Designing an antibody against L-dopachrome isomerase

The starting design is an antibody Fv, a paired heavy-chain and light-chain variable domain, sitting against a mostly helical surface of L-dopachrome isomerase from Desulfosarcina alkanivorans. All structures and binding outcomes here are computed, not measured. Residues are numbered sequentially along each chain shown.

Target: MPYFSIRTSQTLEASAVTALTRKASAFAAELLGKPESYVMTSLQPGSAMTFAGSHEPAAFIEVRSIGLAEAHCSAFAEKISAFIHLQLGIDPNRVFIDFTDLPPSRFAWNGKTFA

Starting design: VH: QVQLVQSGAEVKKPGSSVKVSCKASGGSISDYLVGWVRQAPGQGLEWVGSVLEIFGITNYARKFQGRVTITADKSSNIAYMELTSLRFEDTAVYYCARQGSIDDEESPVNAVDALLVWGQGTTVTVSS VL: QSALTQPPSASGSPGQSVTISCTGTYNNVIGTIFISWYQQHAGKVPKLMIFEDDERPSGVPDRFSGSKSGNTASLTVSGLQAEDEADYYCSSFNFVTLSFVFGGGTKLTVL

Co-folded model of the target and the binder:
């Protein structure tokens, strides 16, 4: 079950937050090859952020999933960075992505691990 | 306001090539998605391909792969579509179009999932 | 590979409402993607009328509305005017592949 989280300094109106969260859900499902019914997305706009001492627009992305193969992360990073740039106008050199492959025994839903 | 101006009409023979240009003013061609869409006489809109130059990403519709090259040049602010090995069925109007962006002043919601700004079209006629 | 099917024609009288459908090839595929609508008058360039299923670009009158239910997206034109006579295309965009798909188009005639 994938988790796709977007933290950004960019501000968004409420309708834009809802729209982006919905787009991120569909994007993550297609990117990771998972049914969208298994995807959780989270969006944190208006965060106080710096990179390299600068307050220019920035984003930190988390991708957490069972079966997230290291070999795929480079291609995923390109697609995610393009998605963030298209949606938020953030320069790709100010976007960081943290990929986490979740062991089933350490990830849980509905009161049970996936083990 | 972003405007896209395309190169003029072309008459080509079968087997030759055409390169259509698309110059942007009032906004960037290389920082945002540019799509190429064609329309044969009496037919619907057909996606040819897209470029997002800032990431070096291109994608082409399967039927054009191997015959089409789409580029964008940041310094000139011009996008190009080159179609080779022309056939009679390639006779069409070719449009360049750019996605909506935060720079378009179309706030609060930007049309980033769609082609907002369209060039005037370039007629390519393939005839003997 | 058009995943989007539109009726070839639609008609209505001035002042009426008309709805143009856009249906996905696979069950409920429309419910998982975002639909845009384009208007094209004869001999003119396409114009974006609706994006993100139901959002209007600036300058598009609110008598144009988009909706989605099940595997069908719809464009509704209310208060129909002679100038609404045009071809209408639905479209989807894939953010992973950066690709577009267009429906076959619907010719709207104003009687």
């Amino acid at each position: 079950m994938p988790y796709f989280s977007i933290r950004t300094s960019q501000t968004l109106e409420a309708s834009a937050v809802t729209a982006l969260t919905r787009k991120a859900s569909a994007f993550a499902a297609e990117l990771l090859g998972k049914p969208e019914s298994y995807v959780m997305t989270s969006l944190q706009p208006g965060s106080a952020m710096t990179f390299a001492g600068s307050h220019e627009p920035a984003a930190f992305i988390e991708v957490r999933s069972i079966g997230l193969a290291e070999a795929h992360c480079s291609a995923f990073a390109e697609k995610i960075s393009a998605f963030i740039h298209l949606q938020l106008g953030i320069d790709p050199n100010r976007v960081f992505i943290d990929f986490t492959d979740l062991p089933p025994s350490r990830f849980a839903w509905n009161g049970k691990t996936f083990a | 306001q972003v405007q896209l101006v395309q190169s003029g009409a072309e008459v080509k023979k079968p087997g030759s090539s055409v390169k259509v240009s698309c110059k942007a003013s009032g906004g960037s061609i290389s920082d945002y998605l540019v799509g190429w869409v064609r329309q044969a006489p009496g037919q619907g809109l057909e996606w040819v391909g897209s470029v997002l130059e800032i990431f070096g990403i291109t994608n082409y519709a399967r039927k054009f792969q191997g015959r089409v090259t789409i580029t964008a040049d940041k310094s000139s602010n011009i996008a190009y579509m080159e179609l080779t090995s022309l056939r009679f069925e390639d006779t069409a109007v070719y449009y360049c179009a750019r996605q909506g962006s935060i720079d378009d002043e179309e706030s609060p919601v930007n049309a980033v999932d769609a082609l907002l700004v369209w060039g005037q079209g370039t007629t390519v006629t393939v005839s003997s | 590979q058009s995943a989007l099917t539109q009726p070839p024609s639609a008609s209505g009288s001035p002042g009426q409402s008309v709805t143009i459908s856009c249906t996905g090839t696979y069950n409920n595929v429309i419910g998982t993607i975002f639909i845009s609508w384009y208007q094209q008058h004869a001999g003119k360039v396409p114009k974006l009328m609706i994006f993100e299923d139901d959002e209007r670009p600036s300058g598009v009158p609110d008598r144009f509305s988009g909706s989605k239910s099940g595997n069908t997206a719809s464009l509704t034109v209310s208060g129909l005017q002679a100038e609404d006579e045009a071809d209408y295309y639905c479209s989807s965009f894939n953010f992973v592949t950066l690709s577009f798909v267009f429906g076959g188009g619907t010719k709207l005639t104003v009687l």

Heavy-chain CDR-H2 covers the target between Glu78 and Pro92. Light-chain CDR-L3 sets Phe95 and Val96 against a hydrophobic patch around the target's Phe27, while light-chain Glu52 and Asp53 form salt bridges with the target's Lys23 and Arg22, respectively. Each variant is built on the best design so far, the incumbent, and compared with it.

Light-chain F95W is predicted to be tolerated, with little change. Tryptophan keeps phenylalanine's contacts with the target's Phe27, Phe83, Leu86 and Gln87 but loses Lys23. The site seems to accept a larger ring without rewarding it, so the incumbent stays.

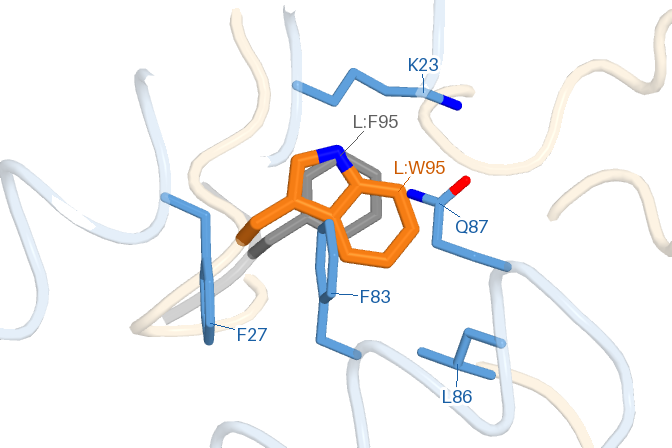
Light-chain F95W near target Lys23, Phe27, Phe83, Leu86 and Gln87, with the old side chain gray, the new one orange and target residues blue. In every panel, a dashed line is a polar contact in that particular model; the text goes by what most predictions agree on, which may be fewer bonds.

Heavy-chain F55D with light-chain F34W underperforms badly in silico. Heavy-chain Phe55 rests on the target's Ser81, Ala82, His85 and Pro92; aspartate keeps Ala82 and His85, hydrogen-bonding to the latter. Light-chain Trp34 retains the contacts with target Arg22 and Lys23. Partly burying a charge could be costly, but either mutation may be responsible.

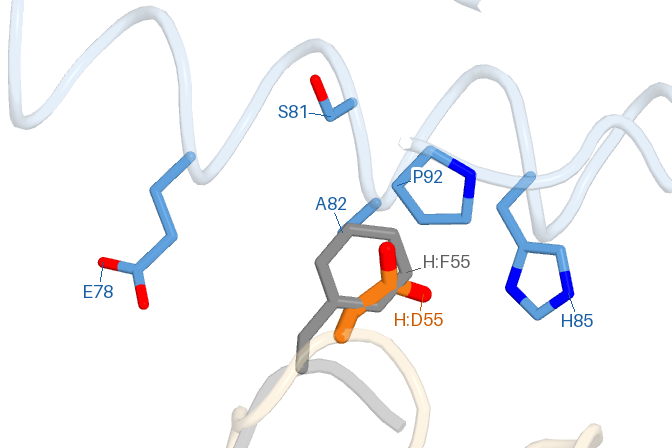
Heavy-chain F55D with target Glu78, Ser81, Ala82, His85 and Pro92.

Light-chain L98R is predicted to bind far worse. The original CDR-L3 leucine only grazes the target's Leu86, and with arginine the complex cannot be modelled reliably. A long, charged side chain may fit poorly beside this hydrophobic surface.

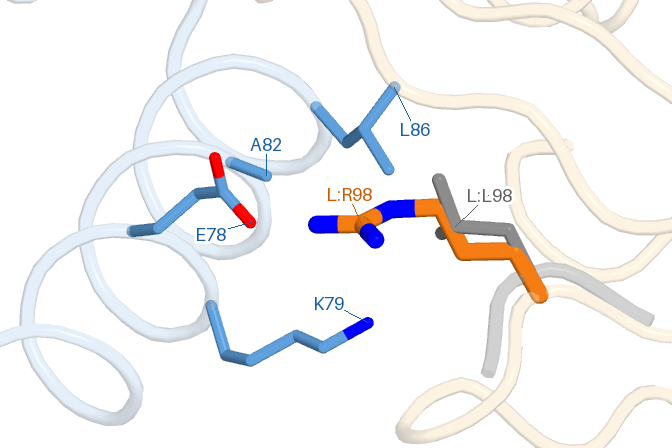
Light-chain L98R laid onto the earlier design's pose, with target Glu78, Lys79, Ala82 and Leu86.

Heavy-chain L33F with light-chain N94D underperforms in silico. Heavy-chain position 33 only brushes the target's Leu86 with either side chain. Light-chain Asn94 hydrogen-bonds to the target's Glu30, whereas aspartate puts one negative charge beside another. Repulsion is a plausible cause, though the pairing prevents a firm assignment.

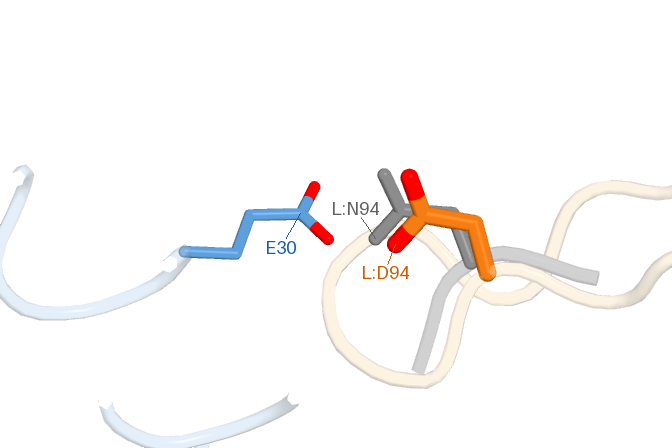
Light-chain N94D beside target Glu30.

Heavy-chain F55G/V112I is predicted to be damaging. Glycine gives up the ring's contacts and makes no steady ones of its own. In CDR-H3, isoleucine settles against the target's Leu86 and Gln87, which valine hardly reaches. The added packing may fail to offset a bare, more flexible CDR-H2.

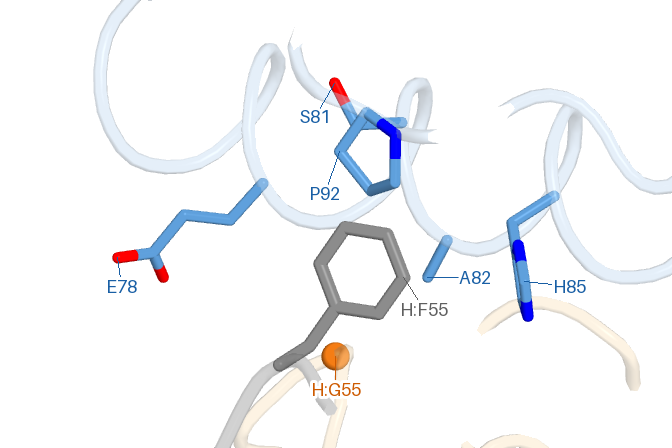
Heavy-chain F55G with target Glu78, Ser81, Ala82, His85 and Pro92.

Heavy-chain I57H with light-chain T32K is predicted to bind worse. Heavy-chain Ile57 leans on the target's Glu78, while histidine only skims Glu78 and Ala82. Light-chain position 32 remains marginal, near the target's Ala26. Light-chain Phe95 and Val96 also lose target Phe27 and Leu31, respectively, suggesting that the effect spreads into the hydrophobic patch.

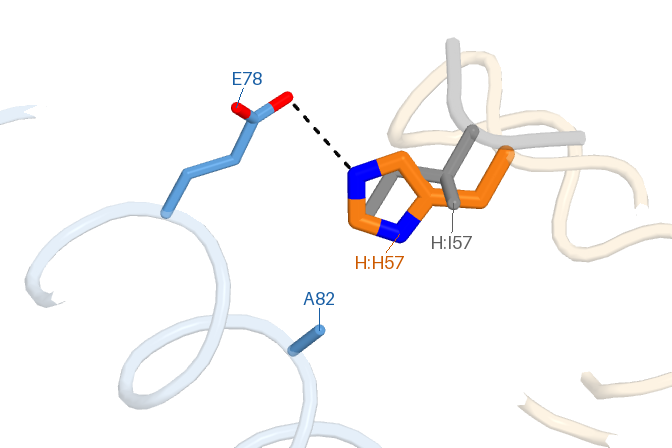
Heavy-chain I57H with target Glu78 and Ala82.

Light-chain V96P underperforms severely in silico. Valine nestles against the target's Phe27, Glu30 and Leu31, and its backbone hydrogen-bonds to target Lys79. The proline variant yields no dependable model of the complex. Proline restricts the backbone and lacks an amide hydrogen, so it may distort the loop that presents these contacts.

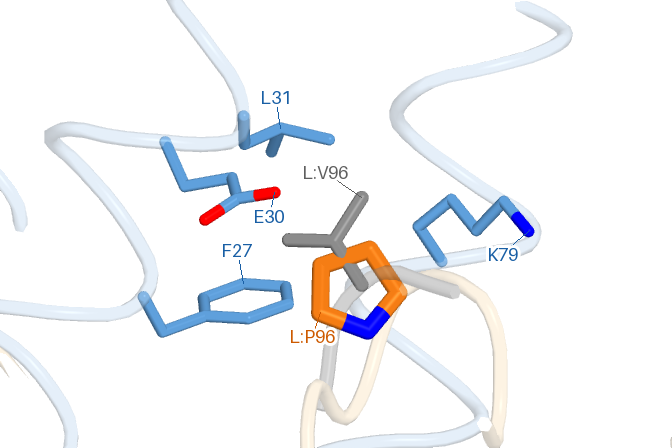
Light-chain V96P laid onto the earlier design's pose, with target Phe27, Glu30, Leu31 and Lys79.

For heavy-chain L52I, the prediction is worse binding. Both isomers touch the target's Leu86, and heavy-chain Val112 even gains a contact with target Gln87. The contacts do not explain the loss.

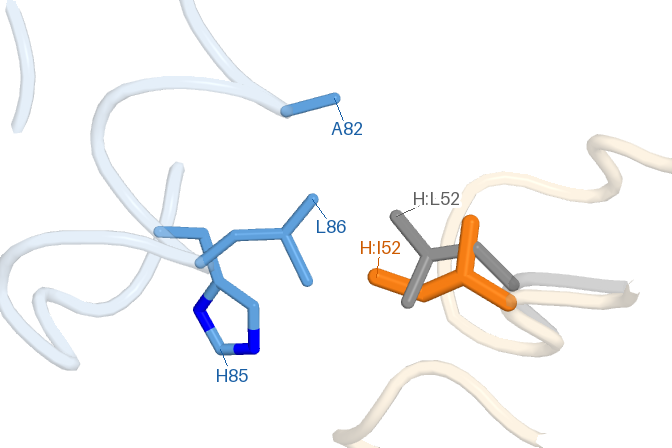
Heavy-chain L52I with target Ala82, His85 and Leu86.

Heavy-chain I57T/V112F also underperforms in silico. Threonine largely lets go of the target's Glu78, while phenylalanine reaches its Leu86 and Gln87. Both replacements of Ile57 thus loosen the same contact in losing variants, which hints at a role for its hydrocarbon bulk, although neither is tested alone.

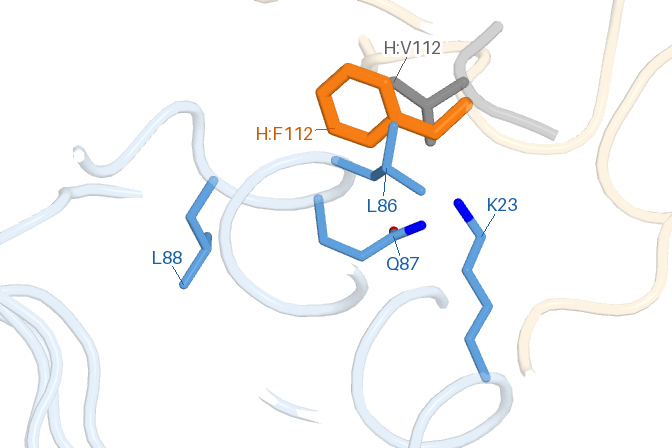
Heavy-chain V112F with target Lys23, Leu86, Gln87 and Leu88.

Heavy-chain A111S with light-chain N94S is predicted to be advantageous, and the pair becomes the new incumbent. Heavy-chain position 111 has no steady target contact before or after. Light-chain Ser94 keeps the hydrogen bond to the target's Glu30, consistent with a neutral donor suiting that carboxylate. The contacts reveal neither the source of the gain nor which mutation supplies it.

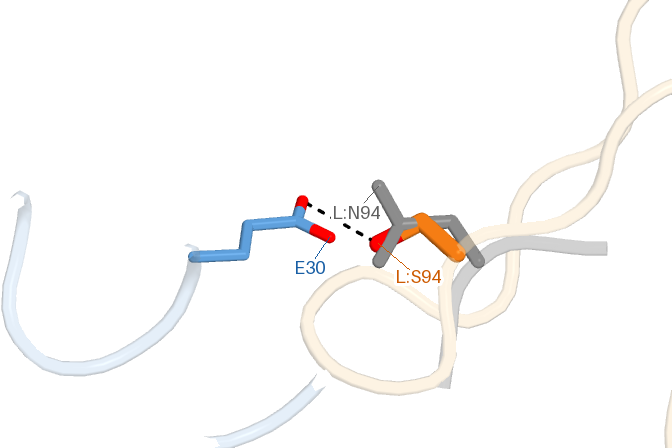
Light-chain N94S beside target Glu30.

Heavy-chain Q99V/I102H performs about as well as the incumbent in silico and is not kept. In CDR-H3, valine drops glutamine's faint contact with the target's Leu86, while histidine reaches target Gly89, where isoleucine had no steady partner. These peripheral changes may be minor or may cancel.

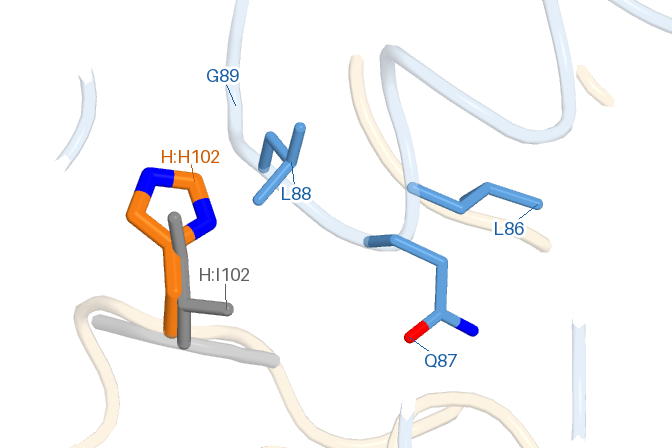
Heavy-chain I102H with target Leu86, Gln87, Leu88 and Gly89.

Heavy-chain F55T is predicted to be tolerated, with no clear gain, so Phe55 stays. Of the ring's target partners, threonine keeps only Ala82, but neighboring heavy-chain Ile54 picks up Pro92. The aromatic ring therefore appears dispensable in at least this arrangement.

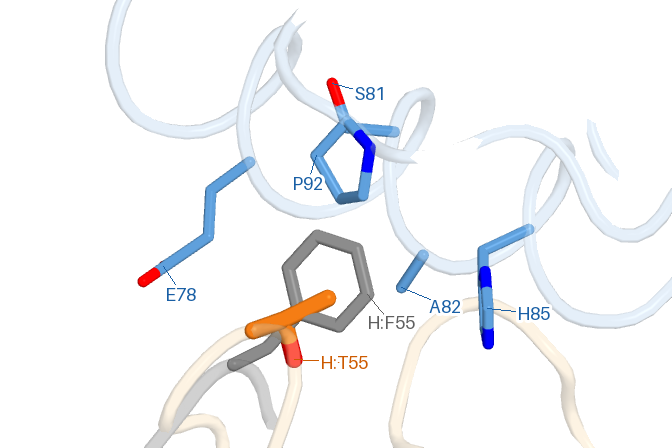
Heavy-chain F55T with target Glu78, Ser81, Ala82, His85 and Pro92.

Heavy-chain D31N outperforms the incumbent in silico and is carried forward. This CDR-H1 position makes a backbone hydrogen bond to the target's His85 with either residue. The contacts leave the gain unexplained, though removing a charge at nearly constant size might lower the cost of shedding water.

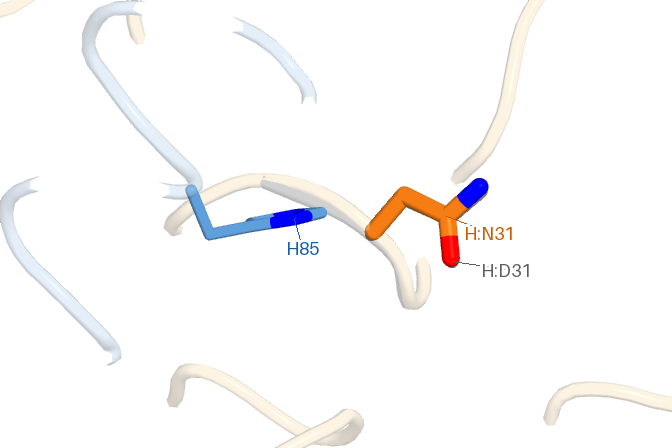
Heavy-chain D31N beside target His85.

Light-chain F95Y is predicted to bind worse. Tyrosine retains the incumbent's contacts with target Lys23, Phe27, Phe83 and Gln87 and adds a hydrogen bond to Gln87. However, heavy-chain Pro108 loses the target's Glu13, and heavy-chain Val109 loses its Ser15 and Ala19. Accommodating the hydroxyl may shift the antibody enough to cost it these CDR-H3 contacts.

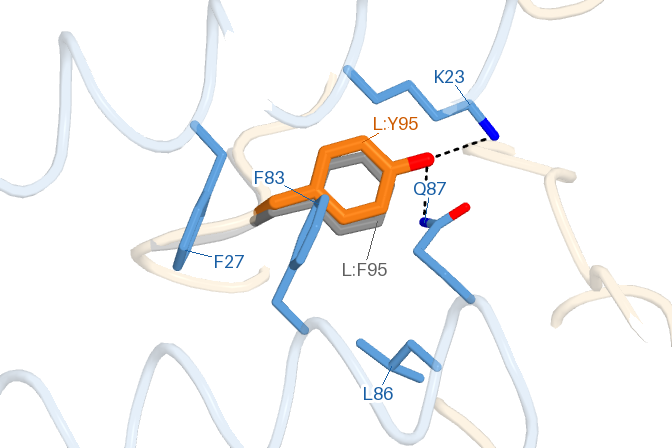
Light-chain F95Y with target Lys23, Phe27, Phe83, Leu86 and Gln87.

Heavy-chain F55L is predicted to be damaging. Leucine keeps the target's Ser81, Ala82 and Pro92 but loses His85, while heavy-chain Leu52 and Ile54 gain target Ala82 and Pro92, respectively. Threonine was tolerated with less contact, albeit in an earlier incumbent, so neither hydrophobic coverage nor the loss of His85 simply explains this result.

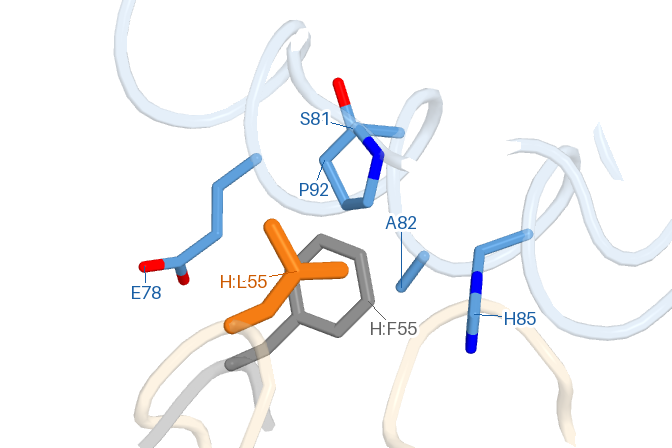
Heavy-chain F55L with target Glu78, Ser81, Ala82, His85 and Pro92.

Heavy-chain V112D with light-chain L98G is predicted to bind much worse. Aspartate turns valine's faint contacts into a salt bridge with the target's Lys23 and a hydrogen bond to its Gln87, while glycine leaves target Leu86. Elsewhere, heavy-chain Val109 loses target Ala19, and light-chain Phe95 and Val96 lose packing against target Gln87 and Lys79, respectively. Either mutation could be unsettling the loops, but the earlier arginine result suggests that light-chain Leu98 matters more than its slight contact implies.

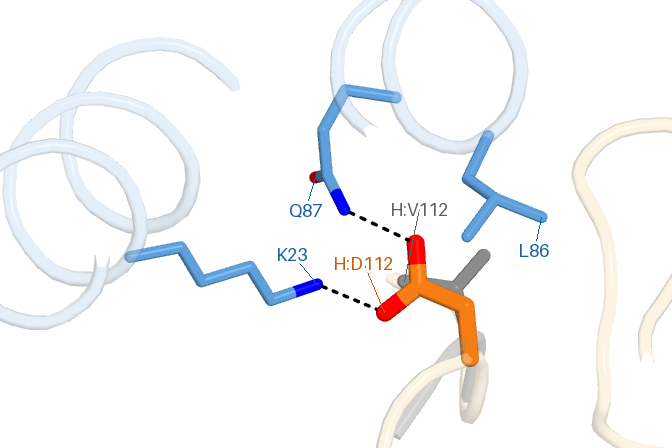
Heavy-chain V112D with target Lys23, Leu86 and Gln87.

Light-chain G31S/V96T underperforms by a wide margin in silico. Position 31 stays at the fringe of the target's Glu36. Threonine keeps valine's contacts with target Phe27, Glu30 and Leu31 and the backbone bond to Lys79, adding a hydrogen bond to Glu30 but no longer packing against Lys79. A hydroxyl may suit this hydrophobic spot poorly, or CDR-L1 may need its glycine; the pair cannot separate these possibilities.

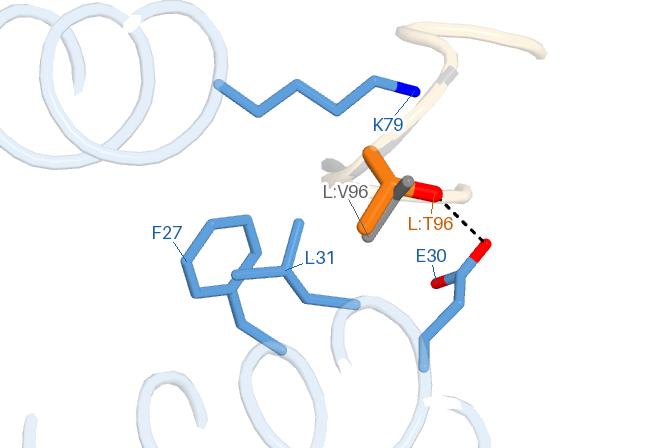
Light-chain V96T with target Phe27, Glu30, Leu31 and Lys79.

The best design overall carries heavy-chain D31N/A111S and light-chain N94S. It is predicted to bind far better than the starting design, with a confidently modelled interface.

Final design: VH: QVQLVQSGAEVKKPGSSVKVSCKASGGSISNYLVGWVRQAPGQGLEWVGSVLEIFGITNYARKFQGRVTITADKSSNIAYMELTSLRFEDTAVYYCARQGSIDDEESPVNSVDALLVWGQGTTVTVSS VL: QSALTQPPSASGSPGQSVTISCTGTYNNVIGTIFISWYQQHAGKVPKLMIFEDDERPSGVPDRFSGSKSGNTASLTVSGLQAEDEADYYCSSFSFVTLSFVFGGGTKLTVL

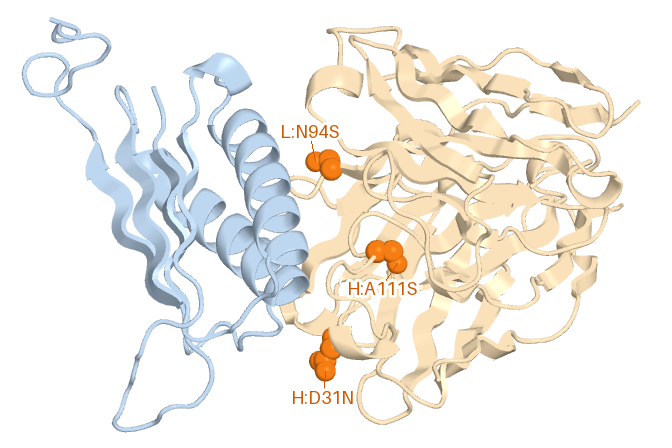
The final complex, with the target pale blue, the binder pale orange and side chains that differ from the start as orange spheres.

The predictions favor a binder that covers the target's Phe27, Leu31 and Phe83 with nonpolar side chains: phenylalanine at light-chain 95, where tryptophan is also tolerated, and valine at light-chain 96, with leucine retained at light-chain 98. Beside this patch, the favored design offers the target's Glu30 a small neutral donor at light-chain 94. It also keeps light-chain Phe34 and the acidic Glu52 and Asp53 against target Arg22 and Lys23, though the acids are never varied.

On the heavy-chain side, the predictions favor asparagine at 31 by the target's His85, leucine at 52 against its Leu86, phenylalanine or threonine at 55 over its Ala82 and, more tentatively, isoleucine at 57 against its Glu78. Heavy-chain Pro108 and Val109 extend the interface to target Glu13, Ser15 and Ala19.

The clearest things to avoid are proline at light-chain 96 and arginine at light-chain 98, followed by tyrosine at light-chain 95, isoleucine at heavy-chain 52 and leucine at heavy-chain 55. An acid facing the target's Glu30 is also suspect. An extra hydrogen bond or salt bridge is no guarantee of better predicted binding here, and the favored mutations are small, uncharged replacements that preserve the existing bonds.